# Fitting a nanobody to a bacterial DUF1573 domain

A protein surface that mixes exposed aromatic rings with amides and charged groups poses a chemical problem. Covering the rings is favorable, but any polar group buried along with them loses its water and needs a new partner. The site considered here, on a bacterial DUF1573 domain-containing protein, is such a surface, and the binder is a 115-residue nanobody.

Target sequence: MKRMMFLMLLAFTFTVVSAKKYPVIKFEKTVIDFGTFSQDEPVQKAIFKFTNVGDSKLVINYVHTSCGCTVAEYTKDFISPGGTGQIVVTYNGSGKMPGEFKRYVQVFTNCKDELSRIFIKGYMSAAKKE

Starting nanobody: EVQLVESGGGLVQTGDSLRLSCAASGSISGVDATAWFRQAPGKQRELVARVSDDGSTEYADFAKVRFTISRDTAKQTVYLQMSSLRPEDTAVYYCAVFTELGAYWGQGTQVTVSS

Numbering is sequential along each chain and follows no antibody scheme. All structures and binding outcomes here come from a predictive model, and none has been measured.

The target presents N61, Y62, H64, Y104, Q106, F108, L115 and R117 on strands, with K57, K76, F78 and E114 in loops. At the start, the nanobody's D32 hydrogen-bonds to target H64 and Y104, its R50 hydrogen-bonds to Y62, and its F98 lies against Y62, H64 and F108. The CDR3 backbone bonds to target Q106 and R117. All mutations are in the nanobody, and each design is built from and compared with the best design so far.

## 1. D32L + R50L

Predicted affinity increases with D32L + R50L. In CDR1, position 32 gives up its hydrogen bonds to target H64 and Y104 and rests against H64 and F108. In CDR2, L50 replaces a hydrogen bond to target Y62 with nonpolar contact. The pose shifts: binder A33 reaches Y62, F37 moves from Y62 to N61, F98 leaves H64, and E58 forms a salt bridge with K76.

Leucines probably cover these rings at a lower desolvation cost than charged groups do, though their contributions cannot be separated. Both mutations are carried forward.

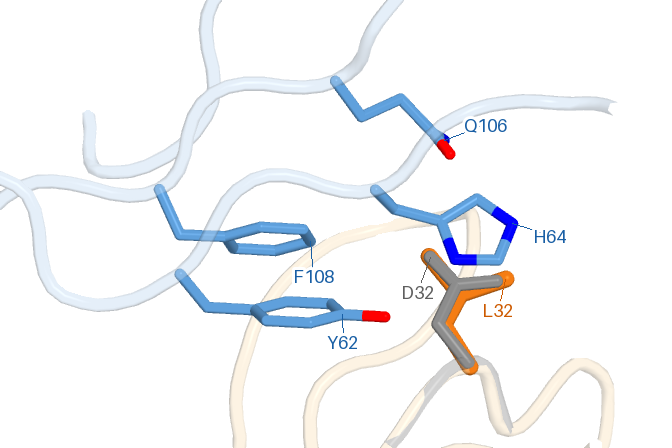
D32L near target Y62, H64, Q106 and F108, with the old binder laid onto the new pose; old side chains are gray, new ones orange and target residues blue. Only one of the repeated predictions is pictured each time, with dashes for its possible hydrogen bonds; only those that persist from model to model count as bonds in the text.

## 2. S52M + F98W

S52M + F98W brings a large predicted loss, and the model can no longer place the nanobody reliably. S52 in CDR2 only grazes target Y62, whereas F98 in CDR3 sits against N61, Y62 and F108. An indole may be too bulky for that space, although the longer methionine could also interfere. Neither is kept.

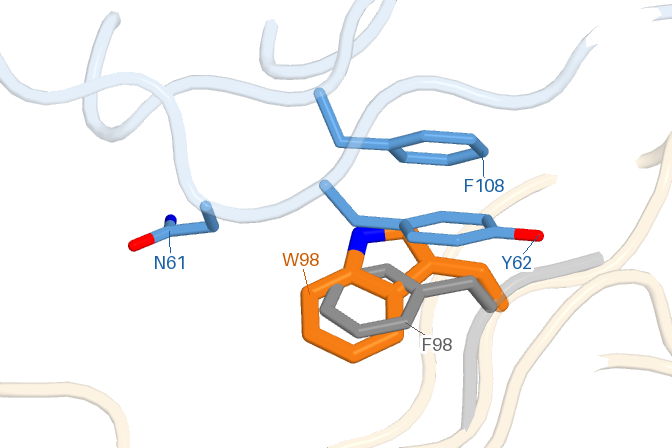
F98W laid onto the earlier design's pose, with target N61, Y62 and F108.

## 3. F98L + E100V

F98L + E100V is inferior by the score. L98 still touches target Y62 and F108 but misses N61. Next along CDR3, V100 keeps the backbone hydrogen bond to target R117 and loses the glutamate's bond to Q106. Each smaller side chain gives up an interaction, so either could account for the decline, and both are dropped.

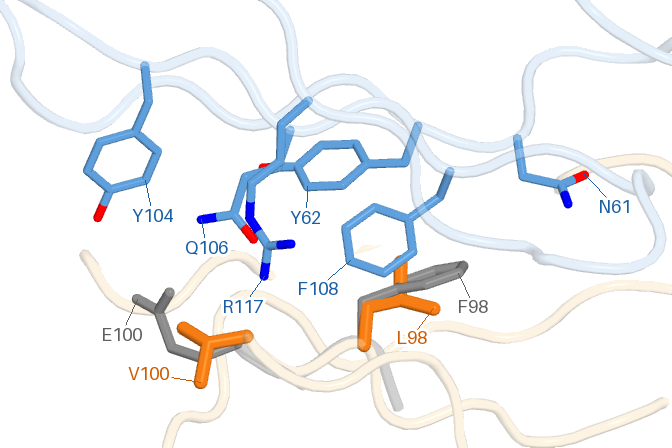
F98L and E100V with target N61, Y62, Y104, Q106, F108 and R117.

## 4. L50Y + F98I

With L50Y + F98I, the nanobody is far less likely to bind, by the model. No dependable pose emerges. Both original residues touch target Y62, so enlarging one and exchanging the other's flat ring for a branched chain may spoil the fit around that tyrosine. The pair is discarded.

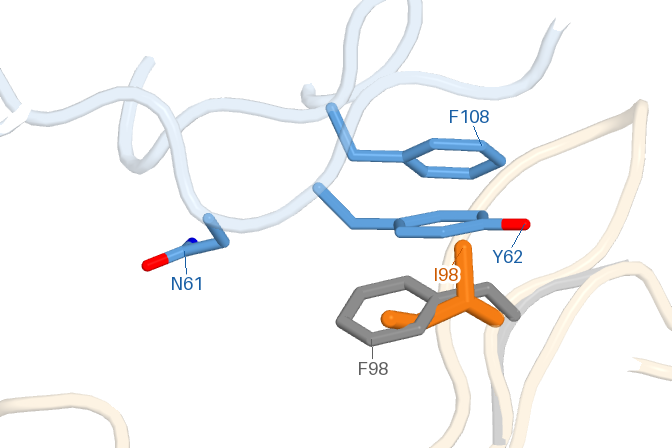
F98I laid onto the earlier design's pose, beside target N61, Y62 and F108.

## 5. L32I + L101R

L32I + L101R is predicted to be tolerated, with essentially no change. I32 preserves the contacts with target H64 and F108 and adds Y62. In CDR3, R101 only brushes target L115, as leucine does, which may explain why a charge is acceptable there. The salt bridge from binder E58 to target K76 disappears. Design 1 remains the best design so far.

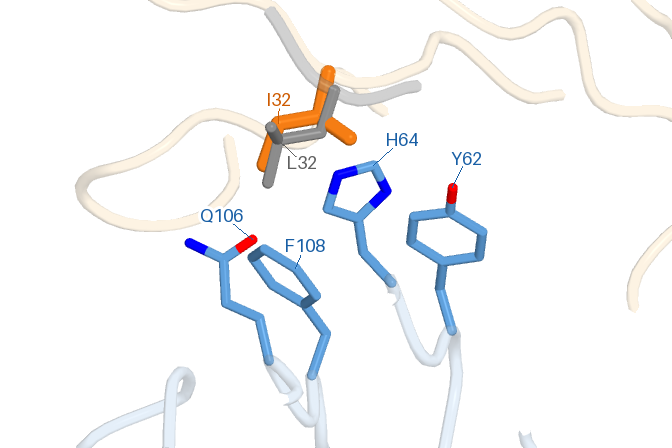
L32I with target Y62, H64, Q106 and F108.

## 6. L32D + T99V

Predicted affinity decreases sharply with L32D + T99V. The restored aspartate hydrogen-bonds to target Y104 but gives up leucine's cover of H64 and F108. V99 in CDR3 makes a backbone bond to target Q106. The pose shifts, recovering some starting contacts while binder A33, F37 and Q44 leave Y62, N61 and F78, respectively. The new hydrogen bonds apparently fail to compensate, and neither mutation stays.

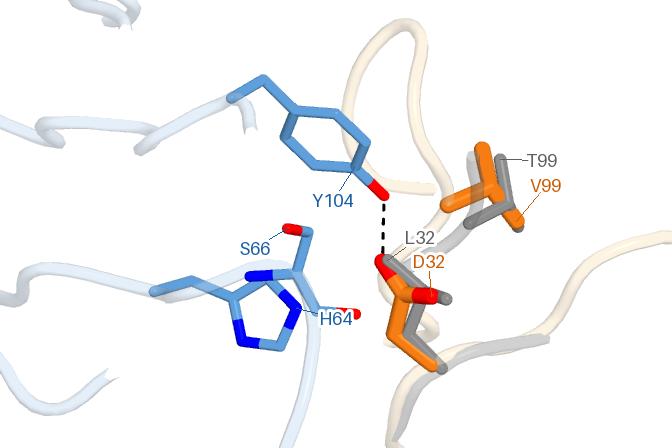
L32D and T99V with target H64, S66 and Y104, the old binder laid onto the new pose.

## 7. T99W + A103R

T99W + A103R is predicted to be severely damaging, leaving the binding mode uncertain. Both original CDR3 residues are small and only skim the target, T99 at F108 and L115, and A103 at F108 and E114. Light contact need not mean spare room, and these large replacements may crowd the loop against F108. They are not retained.

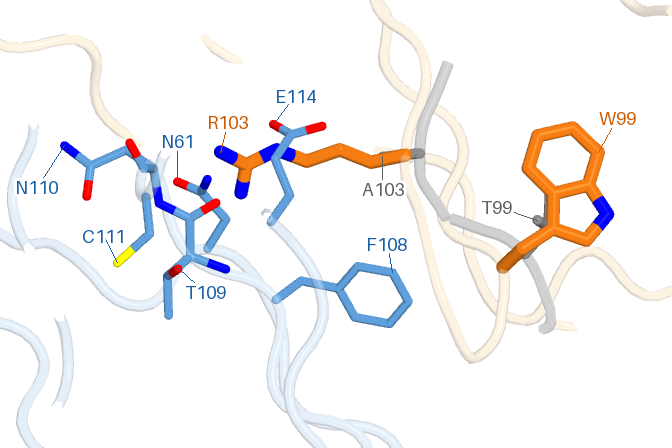
A103R and T99W laid onto the earlier design's pose, with target N61, F108, T109, N110, C111 and E114.

## 8. L32P + T99K

The model predicts a loss for L32P + T99K. P32 touches target H64 but no longer reaches F108, and it may also constrain CDR1. K99 makes only glancing contact with target Q106 and F108. Binder E100 gains a hydrogen bond to Y104, evidently too little to offset the cost, so the leucine and threonine stay.

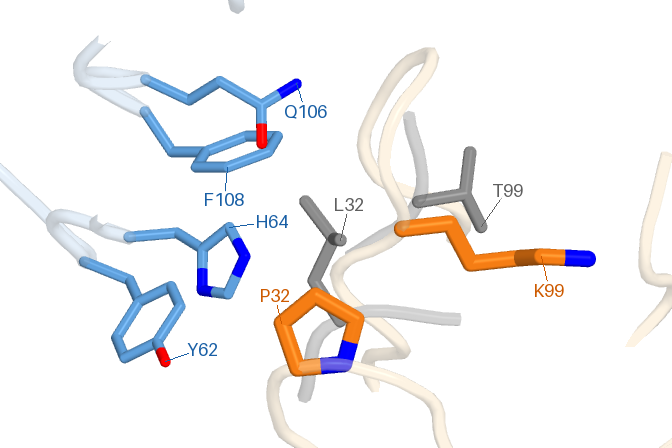
L32P and T99K with target Y62, H64, Q106 and F108.

## 9. L32D + D53S

By the score, L32D + D53S is far inferior. D32 regains both starting hydrogen bonds, to target H64 and Y104, while S53 in CDR2 loses the aspartate's faint contact with H64. The pose shifts again, breaking the contacts of binder A33 with Y62, F37 with N61 and E58 with K76. The resemblance to design 6 suggests that aspartate at 32 favors a poorer docking arrangement. Both mutations are set aside.

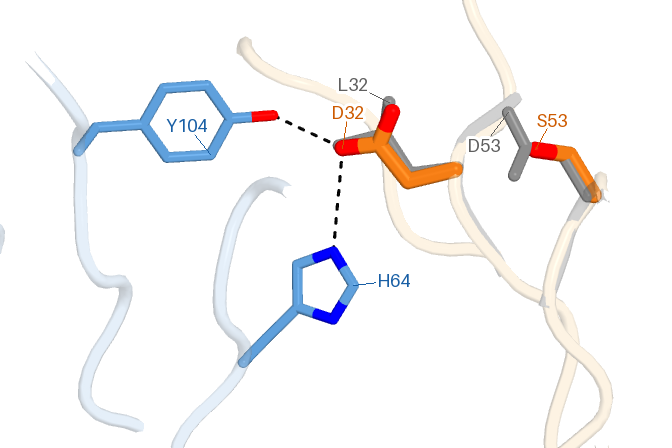
L32D and D53S with target H64 and Y104, the old binder laid onto the new pose.

## 10. L32H + L101V

L32H + L101V gives a predicted gain. H32 lies against target Y62 and H64 and hydrogen-bonds to H64 and Q106, though the F108 contact is lost. V101 stays peripheral, just reaching target L115 and R117. Binder E100 now both rests against Y104 and hydrogen-bonds to it.

An imidazole can cover rings and satisfy polar neighbors without carrying a full charge, which plausibly suits this patch. Valine may also help by adjusting CDR3, so the credit belongs to the pair. This becomes the best design so far.

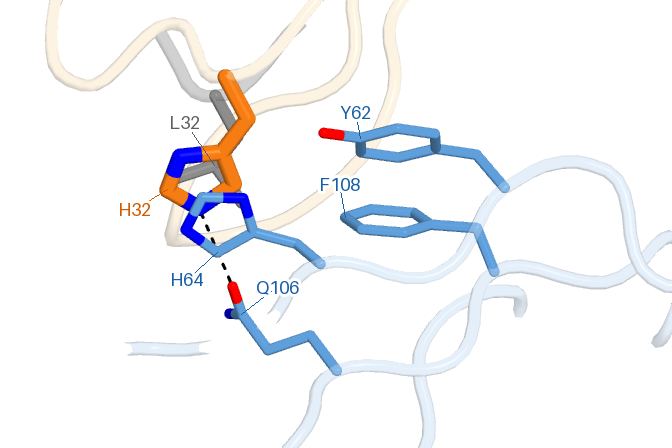
L32H with target Y62, H64, Q106 and F108.

## 11. F98I + V101L

F98I + V101L causes a steep fall in predicted affinity, and the model finds no convincing placement. Leucine at 101 is compatible with the interface in design 1, so suspicion falls mainly on isoleucine, which may not reproduce the phenyl ring's fit against target N61, Y62 and F108. Design 10 stands.

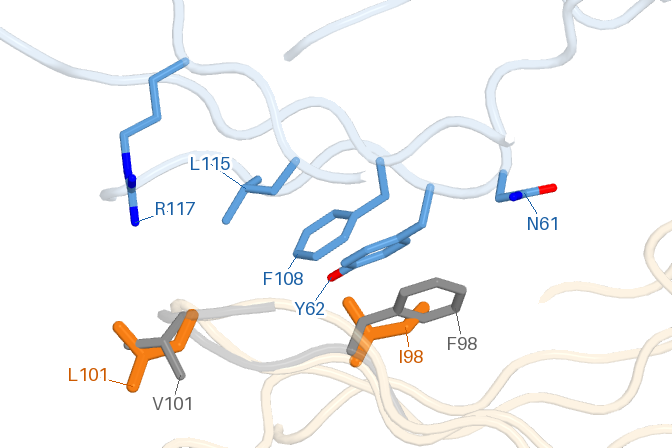
F98I and V101L laid onto the earlier design's pose, with target N61, Y62, F108, L115 and R117.

## 12. L50K + A103S

The L50K + A103S design is less likely to bind, by the model. K50 still lies along target Y62, but brings a charge to the ring. S103 trades alanine's contact with target F108 for side-chain and backbone hydrogen bonds to E114. Meanwhile, binder W105 loses its own bond to E114, and E100 no longer rests against Y104. The added polarity seems a poor exchange, and neither mutation is adopted.

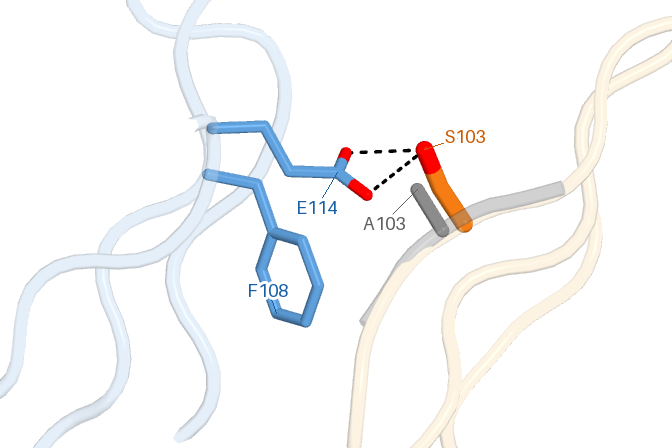
A103S with target F108 and E114.

## 13. F98L + T99D

A large predicted loss follows F98L + T99D, with no trustworthy pose. Leucine at 98 still allows docking in design 3, so the carboxylate introduced near target Q106 and F108 may add to the harm. The two designs differ elsewhere too, which leaves this an inference. F98 and T99 remain.

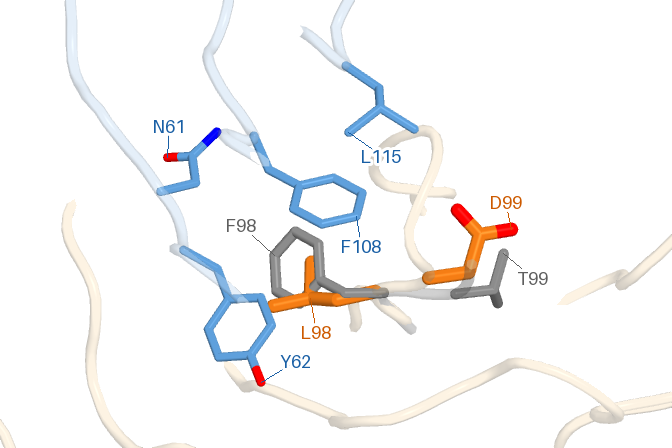
F98L and T99D laid onto the earlier design's pose, with target N61, Y62, F108 and L115.

## 14. E58Y + A103M

E58Y + A103M is predicted to be damaging. In CDR2, Y58 replaces the salt bridge to target K76 with nonpolar contact, while M103 touches both F108 and E114. Binder Q44 gains a hydrogen bond to the backbone of K57, but H32 loses Y62. Design 5 sheds the same salt bridge without a net penalty, so the contacts do not identify a single cause. Both mutations are left behind.

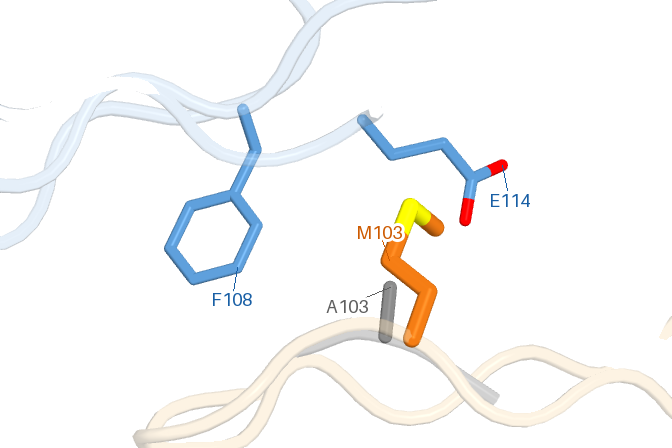
A103M with target F108 and E114.

## 15. L50I + F98Y

With L50I + F98Y, predicted affinity decreases greatly and the pose becomes unreliable. Both changes look conservative, but both border target Y62. Isoleucine branches closer to the backbone, and tyrosine adds a hydroxyl that may find neither room nor a partner. Neither is kept.

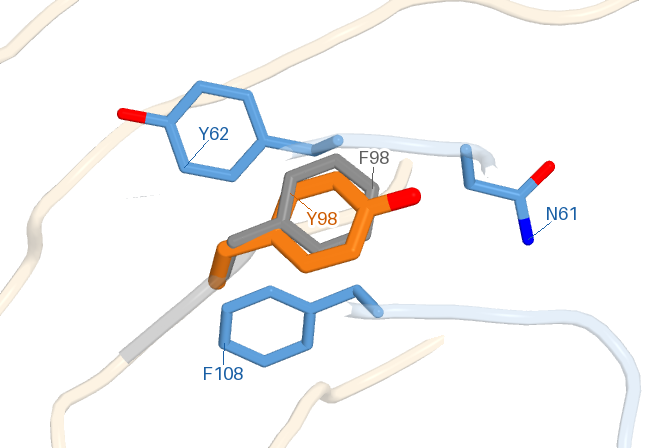
F98Y laid onto the earlier design's pose, with target N61, Y62 and F108.

## What this target wants from a binder

Design 10 is the best overall, differing from the start by D32H + R50L + L101V. It is far superior to the starting nanobody by the score, and its interface is predicted with confidence.

Final nanobody: EVQLVESGGGLVQTGDSLRLSCAASGSISGVHATAWFRQAPGKQRELVALVSDDGSTEYADFAKVRFTISRDTAKQTVYLQMSSLRPEDTAVYYCAVFTEVGAYWGQGTQVTVSS

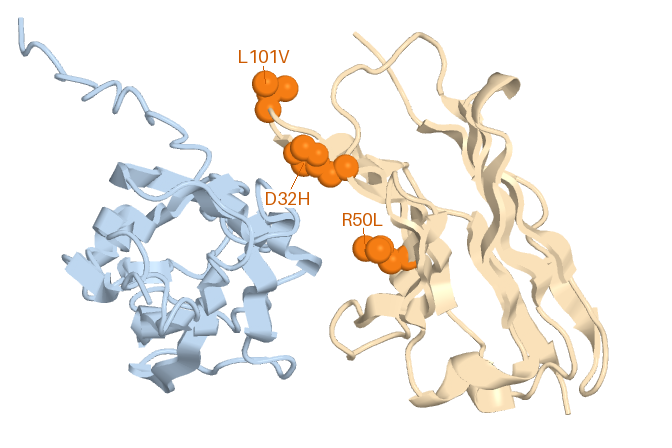
The whole final complex, with the target pale blue, the binder pale orange and side chains that differ from the start as orange spheres.

The predictions favor close, largely uncharged cover for target Y62, H64 and F108. At binder position 32, the best design uses histidine to combine ring contact with hydrogen bonding, and leucine or isoleucine also appears workable. Leucine at 50 and alanine at 33 meet Y62. Phenylalanine at 98 spans N61, Y62 and F108, and every design replacing it fares worse, although always alongside a second mutation.

Around this core, the model favors glutamate at binder position 100, bonded to target Y104 while its backbone engages Q106 and R117, and the small T99 and A103 beside F108. Binder E58 pairs with K76, and framework residues F37, Q44 and W105 extend the interface to N61, K57, F78 and E114. Position 101 appears permissive.

With the caution that all mutations come in pairs, the predictions argue against aspartate or proline at 32, charge at 50, bulk at 99 and 103, and reshaping the side chain at 98. Extra hydrogen bonds appear to be a poor bargain when they cost contact with the target's rings.